Scientist: A helical tyrosine sits amid the binding site on our target, the peptidoglycan-associated lipoprotein of Pasteurella multocida. The binder is a nanobody, numbered sequentially rather than by an antibody scheme.

The target sequence is: CGSSKKDESAGQMFGGYSVQDLQQRYNTVYFGFDKYNIEGEYVQILDAHAAFLNATPATKVVVEGNTDERGTPEYNIALGQRRADAVKHYLSAKGVQAGQVSTVSYGEEKPAVLGHDEAAYSKNRRAVLAY

The starting binder is: EVQLVESGGGLVQPGGSLRLSCAASGRTISNFAMAWYRQAPGKGRELVAGINPFGNTNYADSVKGRFTISRDNAKNTLYLQMNSLRPEDTAVYYCAADDVAGGIPRLSDPGAFDYWGQGTLVTVSS

Structure prediction before any mutation:
């Protein structure tokens, strides 16, 4: 489209993905109920984010941890933080500098999908890489 | 639209093998996450094996080493090779698919898949 921004490498690929796709399409990691481990289907995309961040030291990302509504708000703030931290630790293991990655937990406060069933809950158990 | 049609189910003795096929039509599956799920009587659907377009796979612990998921993008078909079958593998097996353009689905979450086949029955009995 008609973007006038030229401070990024247009068309540059990381792990086979464009920067636009990483930032807009492949920026979310989902989790099982009460879990914060990184499942294998997200490894390749997180490697791509790490490659992008390593290539662009001035670029920063906020990893936003989220939960579904089950449990107390206090429990869910902590779980969201563990999810965000898991992603940050993964990126750090791939060489990303700590100063490029911040974490925040929203717990249950920012659902992606409203609802009280597993279809909604599964979409809310997530960490989002926000650039 | 994507339509998924499973085939290859049947009756087999313990220790036997079957190969399930899932023929896709309407759209090519090259950009889809695909999975085999199964549902035994009285139980919920569970992931058997999944594969995303990037080559990452996920297998249920109960089938690791015995089942292999694969896809053939040229034939627009997903496969499940099932070896060393056991009575507890008896279930209806479903093919599922989701377009990754909306993000990478968690393969073990059945709610992440928009498209489902009708199922094929596998019975493992002596």
């Amino acid at each position: 489209c008609g973007s006038s921004k030229k401070d990024e490498s247009a068309g540059q690929m990381f792990g086979g993905y464009s920067v636009q796709d990483l930032q807009q399409r492949y920026n979310t990691v989902y989790f099982g109920f009460d879990k914060y481990n990184i499942e294998g289907e997200y490894v390749q995309i997180l490697d791509a984010h790490a490659a992008f961040l390593n290539a662009t030291p001035a670029t920063k990302v906020v990893v936003e941890g989220n939960t579904d509504e089950r449990g107390t708000p206090e429990y869910n703030i902590a779980l969201g933080q563990r999810r965000a931290d898991a992603v940050k630790h993964y990126l750090s293991a791939k060489g990303v500098q700590a100063g490029q990655v911040s974490t925040v937990s929203y717990g249950e406060e920012k659902p992606a999908v409203l609802g009280h069933d597993e279809a909604a809950y599964s979409k809310n158990r997530r960490a989002v890489l926000a650039y | 639209e994507v339509q998924l049609v499973e085939s290859g189910g049947g009756l087999v003795q313990p220790g036997g093998s079957l190969r399930l096929s899932c023929a896709a039509s309407g759209r090519t599956i090259s950009n889809f996450a695909m999975a085999w799920y199964r549902q035994a009587p009285g139980k919920g659907r569970e992931l058997v094996a999944g594969i995303n377009p990037f080559g990452n796979t996920n297998y249920a612990d109960s089938v690791k080493g015995r089942f292999t998921i694969s896809r053939d993008n040229a034939k627009n078909t997903l496969y499940l090779q099932m070896n060393s079958l056991r009575p507890e593998d008896t279930a209806v097996y479903y093919c599922a698919a989701d377009d990754v353009a909306g993000g990478i689905p968690r393969l073990s979450d059945p709610g992440a898949f928009d498209y489902w086949g009708q199922g094929t029955l596998v019975t493992v009995s002596s």

How do they meet?

Colleague: Every structure and binding effect here is a computed prediction, with no measurement behind it. That tyrosine is target Tyr42, which forms backbone hydrogen bonds with Ile104 and Arg106 in the binder's CDR3 loop. The binder's CDR2 rests against target Tyr17 and Glu41.

Scientist: The first round is N56T+V100T. In CDR2, Asn56 lies against target Glu41; in CDR3, Val100 grazes target Arg25 and Tyr26. True or false: this variant binds less tightly than the start.

Colleague: False; it is predicted to bind more tightly, and becomes the template, the design later changes are made on and compared with. Thr56 hydrogen-bonds to target Gln44, and Thr100 to target Arg25. Small hydroxyl side chains plausibly suit these polar partners, though neither change can be credited alone.

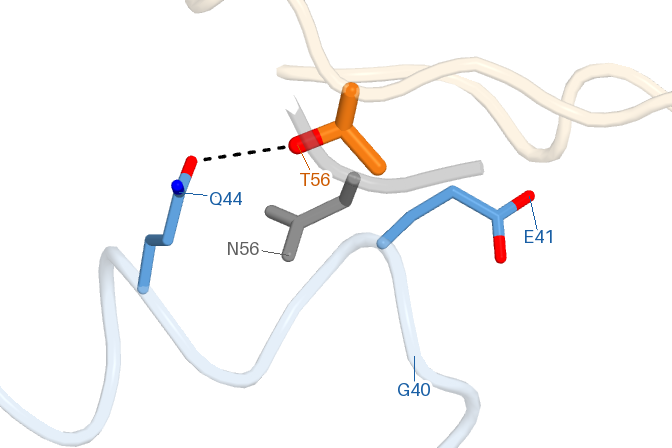
N56T beside target Gly40, Glu41 and Gln44, with the old side chain gray, the new one orange and target residues blue. These views use one predicted model apiece and draw its polar contacts as dashes; the text follows the consensus of the predictions, so the two can differ.

Scientist: Pro105 in CDR3 has a backbone hydrogen bond to target Tyr42. Does P105L weaken or strengthen the association?

Colleague: It weakens it greatly in the prediction, leaving no reliable placement for the binder. Proline's ring restricts the backbone and may hold the loop in its binding shape.

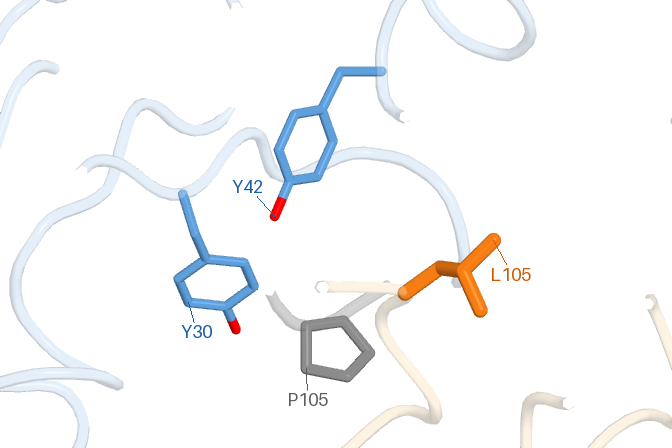
P105L with target Tyr30 and Tyr42.

Scientist: Asn52 in CDR2 skims target Glu41, and Gly111 in CDR3 has a backbone hydrogen bond to target Ser122. Explain what N52Y+G111F does to binding.

Colleague: It severely impairs predicted binding. Tyr52 lies against target Glu41, and Phe111 against target Glu118 and Ala119, while binder Asp99 and Thr100 lose backbone bonds to target Arg25. Either ring might be nudging the loops out of position.

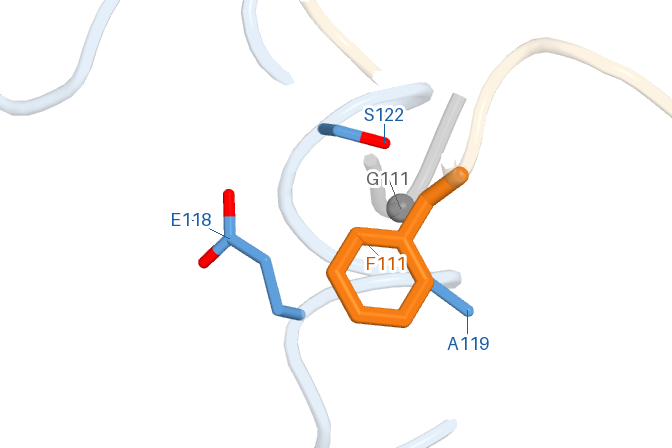
G111F with target Glu118, Ala119 and Ser122.

Scientist: Arg106 in CDR3 contacts target Tyr30, Phe31, Gly32 and Tyr42 and forms a salt bridge with Glu39, though the target's positive Arg125 is close. Would R106N+G111E, which also replaces that glycine, bind less well than the template?

Colleague: Yes, far less well by prediction, and no dependable complex emerges. Asparagine lacks arginine's reach and charge, but this round cannot separate that from the added glutamate.

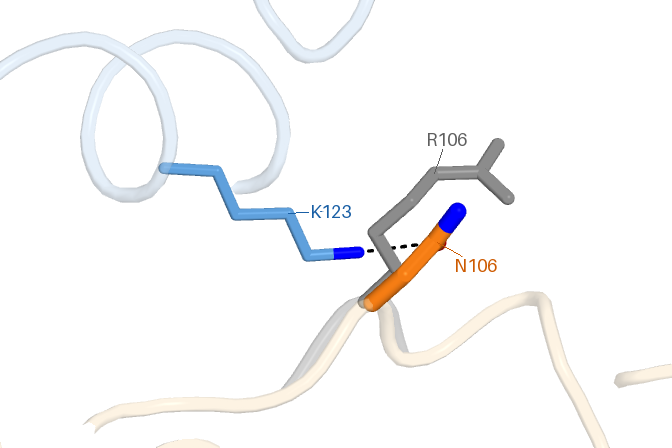
R106N with target Lys123, the old binder overlaid on the new pose.

Scientist: R106D+D114Y replaces the same arginine and CDR3's Asp114, which pairs with target Lys123. What is your verdict?

Colleague: Unfavourable; computed binding drops sharply, and the binder's position is uncertain. Two salt bridges are probably forfeited, and Asp106 would bring negative charge toward target Glu39.

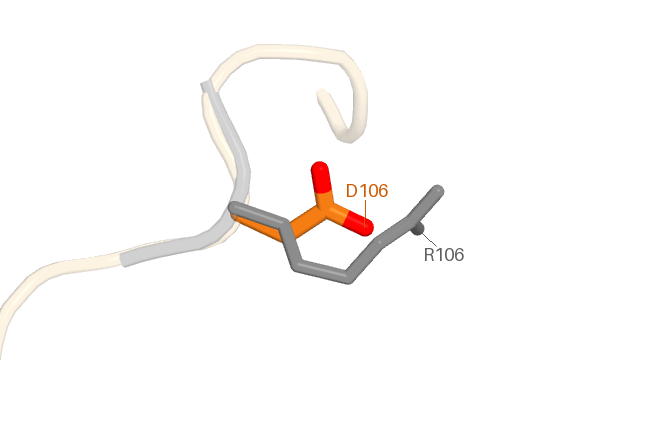
R106D, the old binder overlaid on the new pose, with no target residue near enough to draw.

Scientist: Phe54 in CDR2 nestles against target Tyr17 and Tyr26. True or false: F54I+R106Y, again removing the partner of target Glu39, binds less tightly.

Colleague: True, far less tightly in the model, with no trustworthy arrangement. Tyrosine offers a broad surface but no positive charge, and losing the Phe54 ring may add to the cost.

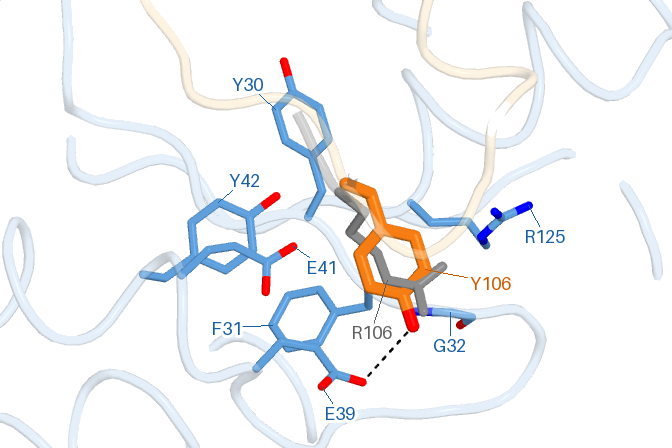
R106Y among target Tyr30, Phe31, Glu39, Tyr42 and Arg125.

Scientist: N52S+R106N shortens both the residue skimming target Glu41 and that arginine. Does it weaken or strengthen the association?

Colleague: It is predicted to weaken it drastically, and no clear binding mode appears. R106N has now fared badly with different companions, which casts suspicion on losing the arginine.

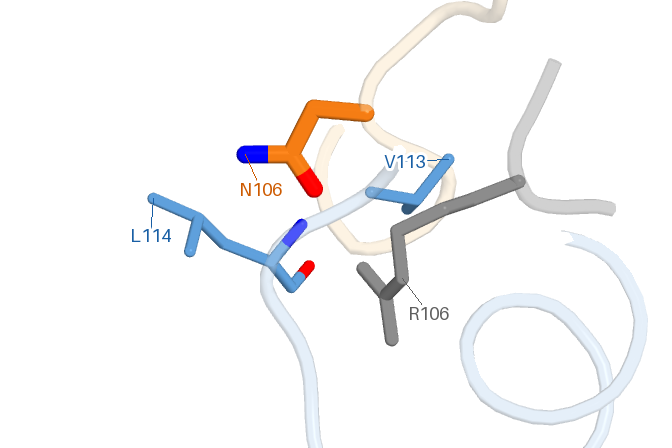
R106N with target Val113 and Leu114, the old binder overlaid on the new pose.

Scientist: Ile104 in CDR3 sits against target Tyr26 and Tyr42. Explain what I104Y does.

Colleague: It heavily impairs modelled binding. Yet Tyr104 keeps both neighbours and the backbone bond, and also reaches target Ile45, so the contacts don't explain the loss. Perhaps this spot suits a compact, branched side chain better than a long ring with a polar tip.

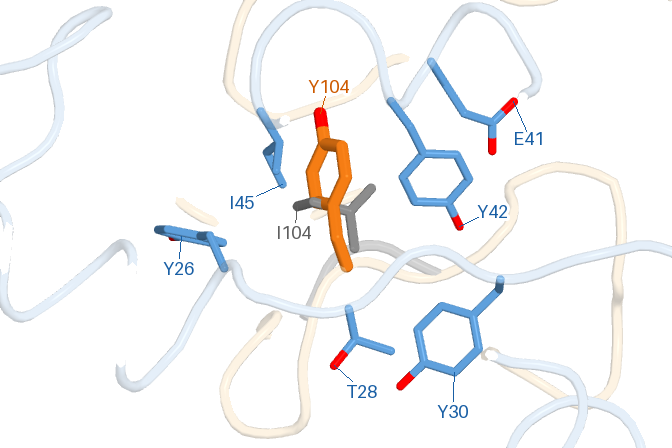
I104Y among target Tyr26, Tyr30, Tyr42 and Ile45.

Scientist: T100V+R106P removes the hydroxyl at target Arg25 and the charge at target Glu39. Would it bind less well?

Colleague: Yes, it is expected to bind much less well, and its contacts cannot be trusted. Proline has neither a charge nor a backbone NH and may distort the loop, though the return to valine could contribute.

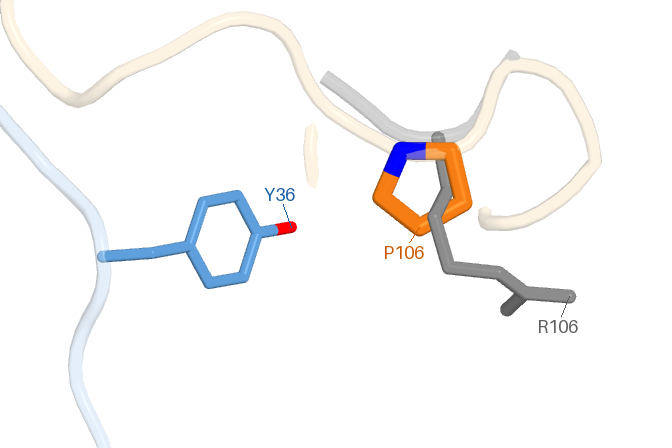
R106P with target Tyr36, the old binder overlaid on the new pose.

Scientist: Asp109 in CDR3 touches target Ser122 and pairs with Arg125, near the target's negative Glu118. Thr100 bonds to target Arg25. What verdict would you give T100Q+D109Y?

Colleague: Unfavourable; predicted binding falls steeply, without a convincing complex. Both replacements are larger, and tyrosine cannot keep the salt bridge, so either could disrupt a close polar fit.

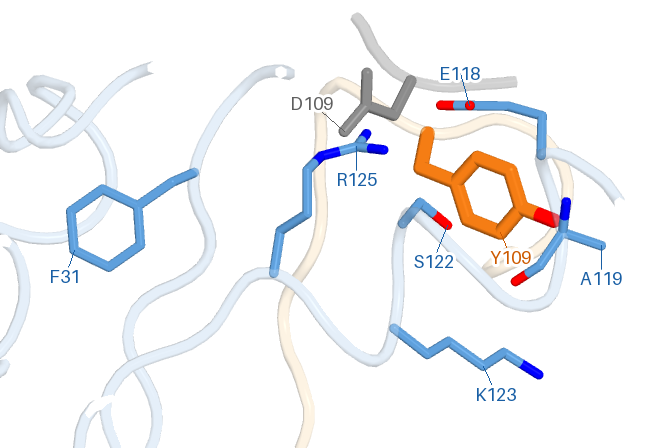
D109Y with target Phe31, Glu118, Ser122 and Arg125.

Scientist: Leu107 in CDR3 leans on target Glu41 and makes a backbone hydrogen bond to it. True or false: L107F binds less tightly.

Colleague: False; predicted binding is roughly equal, and the template stays. Phe107 keeps the backbone bond while some packing is lost there and nearby, suggesting that the bond matters more than leucine's exact shape.

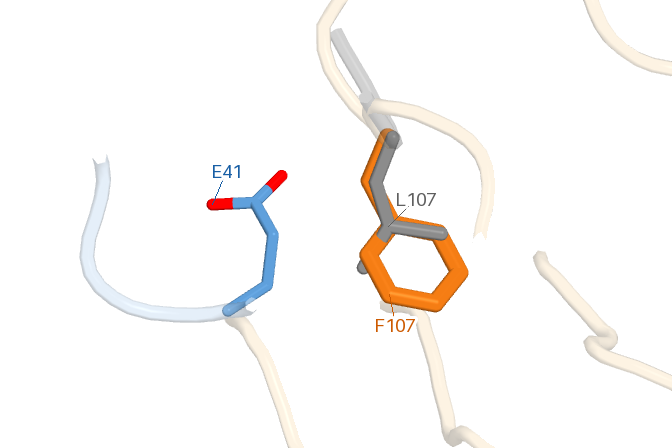
L107F beside target Glu41.

Scientist: Gly103 in CDR3 bonds backbone to backbone with target Arg25, and Gly111 bonds to target Ser122. Does G103W+G111H weaken or strengthen the association?

Colleague: It does neither appreciably in the prediction, so it isn't kept. Trp103 meets target Tyr30, and His111 meets target Glu118 and Ala119, while Thr56 loses its bond to target Gln44. Gains and losses may cancel, and position 111 can apparently hold a ring.

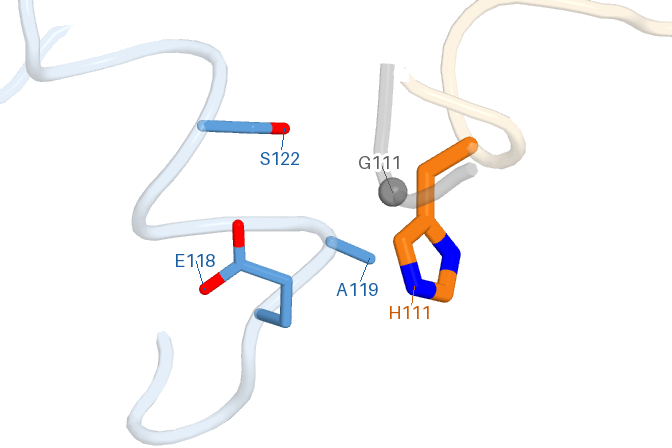
G111H with target Glu118, Ala119 and Ser122.

Scientist: Explain what L107Q+G111W does, at the positions facing target Glu41 and Ser122.

Colleague: It greatly impairs computed binding, and the binder finds no settled position. Glutamine may be too polar at 107, or tryptophan too large at 111; the pair leaves that open.

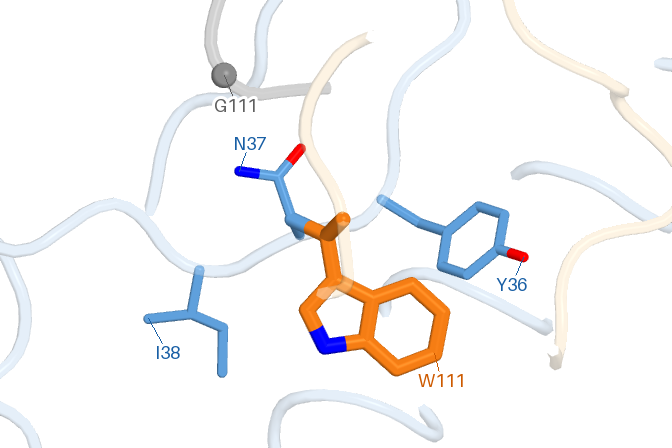
G111W with target Tyr36, Asn37 and Ile38, the old binder overlaid on the new pose.

Scientist: T56G+L107Y removes the side chain bonded to target Gln44 and enlarges the one against target Glu41. Would it bind less well?

Colleague: No, about as well by prediction, so the template stands. Gly56 has no lasting contact, but binder Asn52 picks up target Gln44, perhaps compensating. Tyr107 preserves both the packing and the backbone bond at target Glu41.

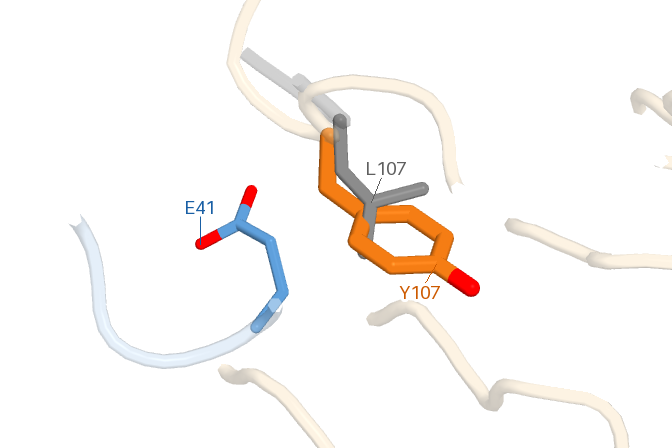
L107Y beside target Glu41.

Scientist: What is your verdict on G111E alone, replacing the glycine bonded to target Ser122?

Colleague: Neutral; modelled binding is essentially flat, and glycine stays. Glu111 only brushes target Glu118 and Ala119. That points to R106N as the damaging part of the earlier R106N+G111E.

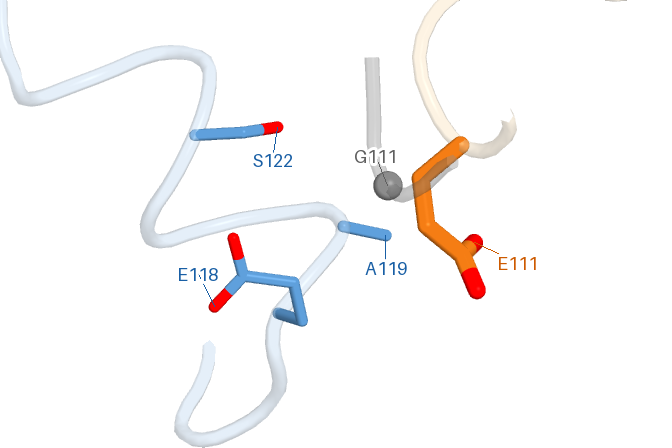
G111E with target Glu118, Ala119 and Ser122.

Scientist: Ala112 in CDR3 also has a backbone hydrogen bond to target Ser122. True or false: A112N binds less tightly.

Colleague: True, it is predicted to bind less tightly. Asn112 still bonds to that serine, but binder Asp114 loses its salt bridge to target Lys123. The larger side chain may shift this end of the loop.

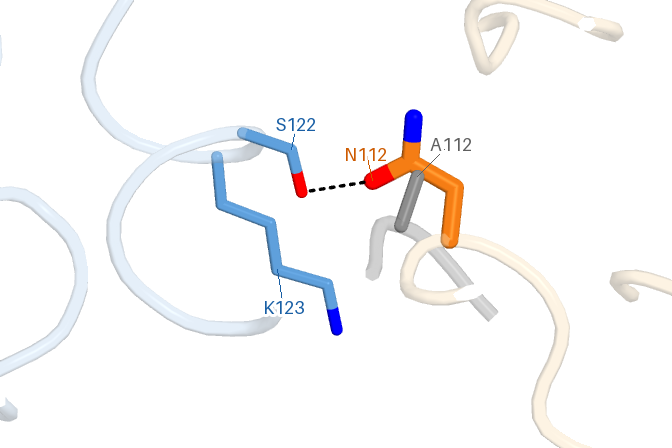
A112N with target Ser122 and Lys123.

Scientist: Phe54 touches target Tyr17 and Tyr26, and Gly102 in CDR3 makes a backbone hydrogen bond to target Tyr30. Does F54I+G102I weaken or strengthen the association?

Colleague: It weakens it in the model. Ile54 keeps both tyrosines, but Ile102 gives up the backbone bond, and Thr100 loses its bonds to target Arg25. The loop may need glycine's flexibility, though neither change is isolated.

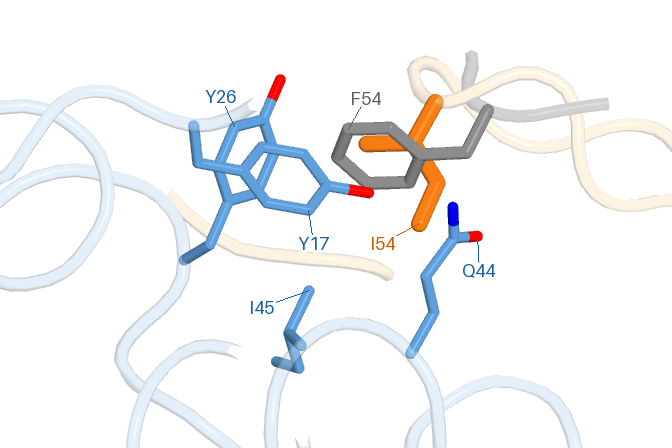
F54I among target Tyr17, Tyr26, Gln44 and Ile45.

Scientist: Asn58 in CDR2 hardly reaches target Glu41. Explain what N58K does.

Colleague: It enhances predicted binding and joins N56T+V100T in the template. Lys58 forms salt bridges with target Glu39 and Glu41. A long, positive side chain complements that acidic pair, apparently outweighing the loss of Thr100's bonds to target Arg25.

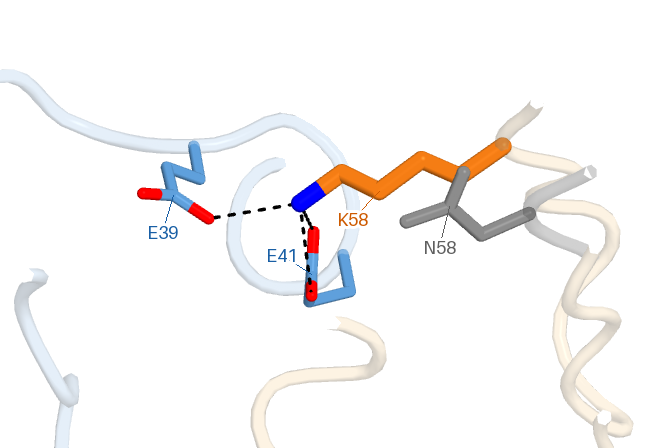
N58K with target Glu39 and Glu41.

Scientist: Thr56 now touches target Glu41 and bonds to target Gln44, while Ala101 in CDR3 grazes target Arg25. Would T56F+A101R bind less well than this template?

Colleague: No, it is expected to bind better, and both changes are kept. Phe56 covers target Gly40 and Glu41, Arg101 makes only glancing contact with target Arg25, and Thr100 regains its bonds there. Glycine may leave room for a ring to lie against the helix, but either change could be responsible.

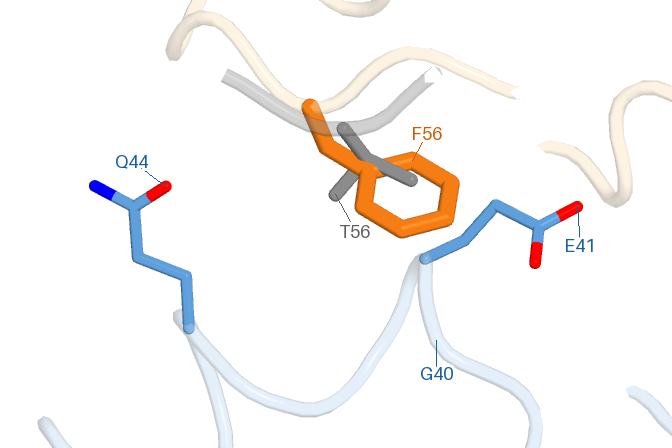
T56F with target Gly40, Glu41 and Gln44.

Scientist: Which design is best overall?

Colleague: That one, N56F+N58K+V100T+A101R relative to the start, with far better predicted binding and a confidently modelled interface.

Its sequence is: EVQLVESGGGLVQPGGSLRLSCAASGRTISNFAMAWYRQAPGKGRELVAGINPFGFTKYADSVKGRFTISRDNAKNTLYLQMNSLRPEDTAVYYCAADDTRGGIPRLSDPGAFDYWGQGTLVTVSS

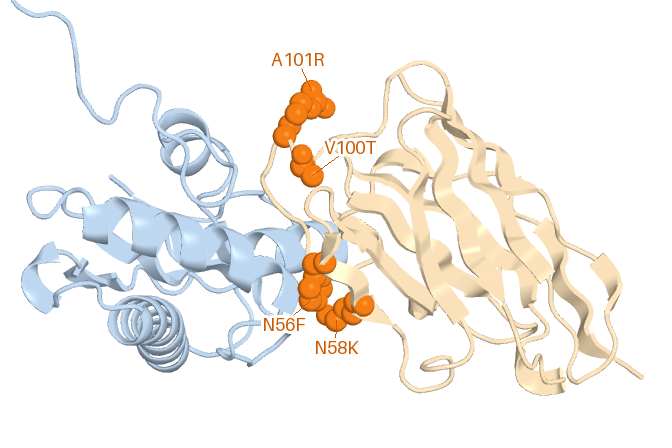
The whole final complex, target pale blue and binder pale orange, with side chains that differ from the start as orange spheres.

Scientist: So what does this target want from a binder?

Colleague: The predictions favor a CDR3 core of branched, hydrophobic Ile104 against target Tyr26 and Tyr42, rigid Pro105, and long, positive Arg106 spanning target Tyr30, Phe31 and Glu39. In CDR2 they favor lysine at 58 for target Glu39 and Glu41, the only gain traced to a single change.

With less certainty, because the changes come in pairs, they favor aromatic rings at binder positions 54 and 56, threonine at 100 for target Arg25, glycine at 102, and aspartate at 109 for target Arg125. Binder position 107 tolerates leucine or an aromatic ring, with its backbone bond to target Glu41 intact, and 111 accepts some replacements without benefit.

They argue against replacing the binder's Arg106, or putting tyrosine at 104, leucine at 105 or asparagine at 112. Extra contacts alone are a poor guide: the predictions favor preserving the shape of CDR3 and complementing the target's charges around it.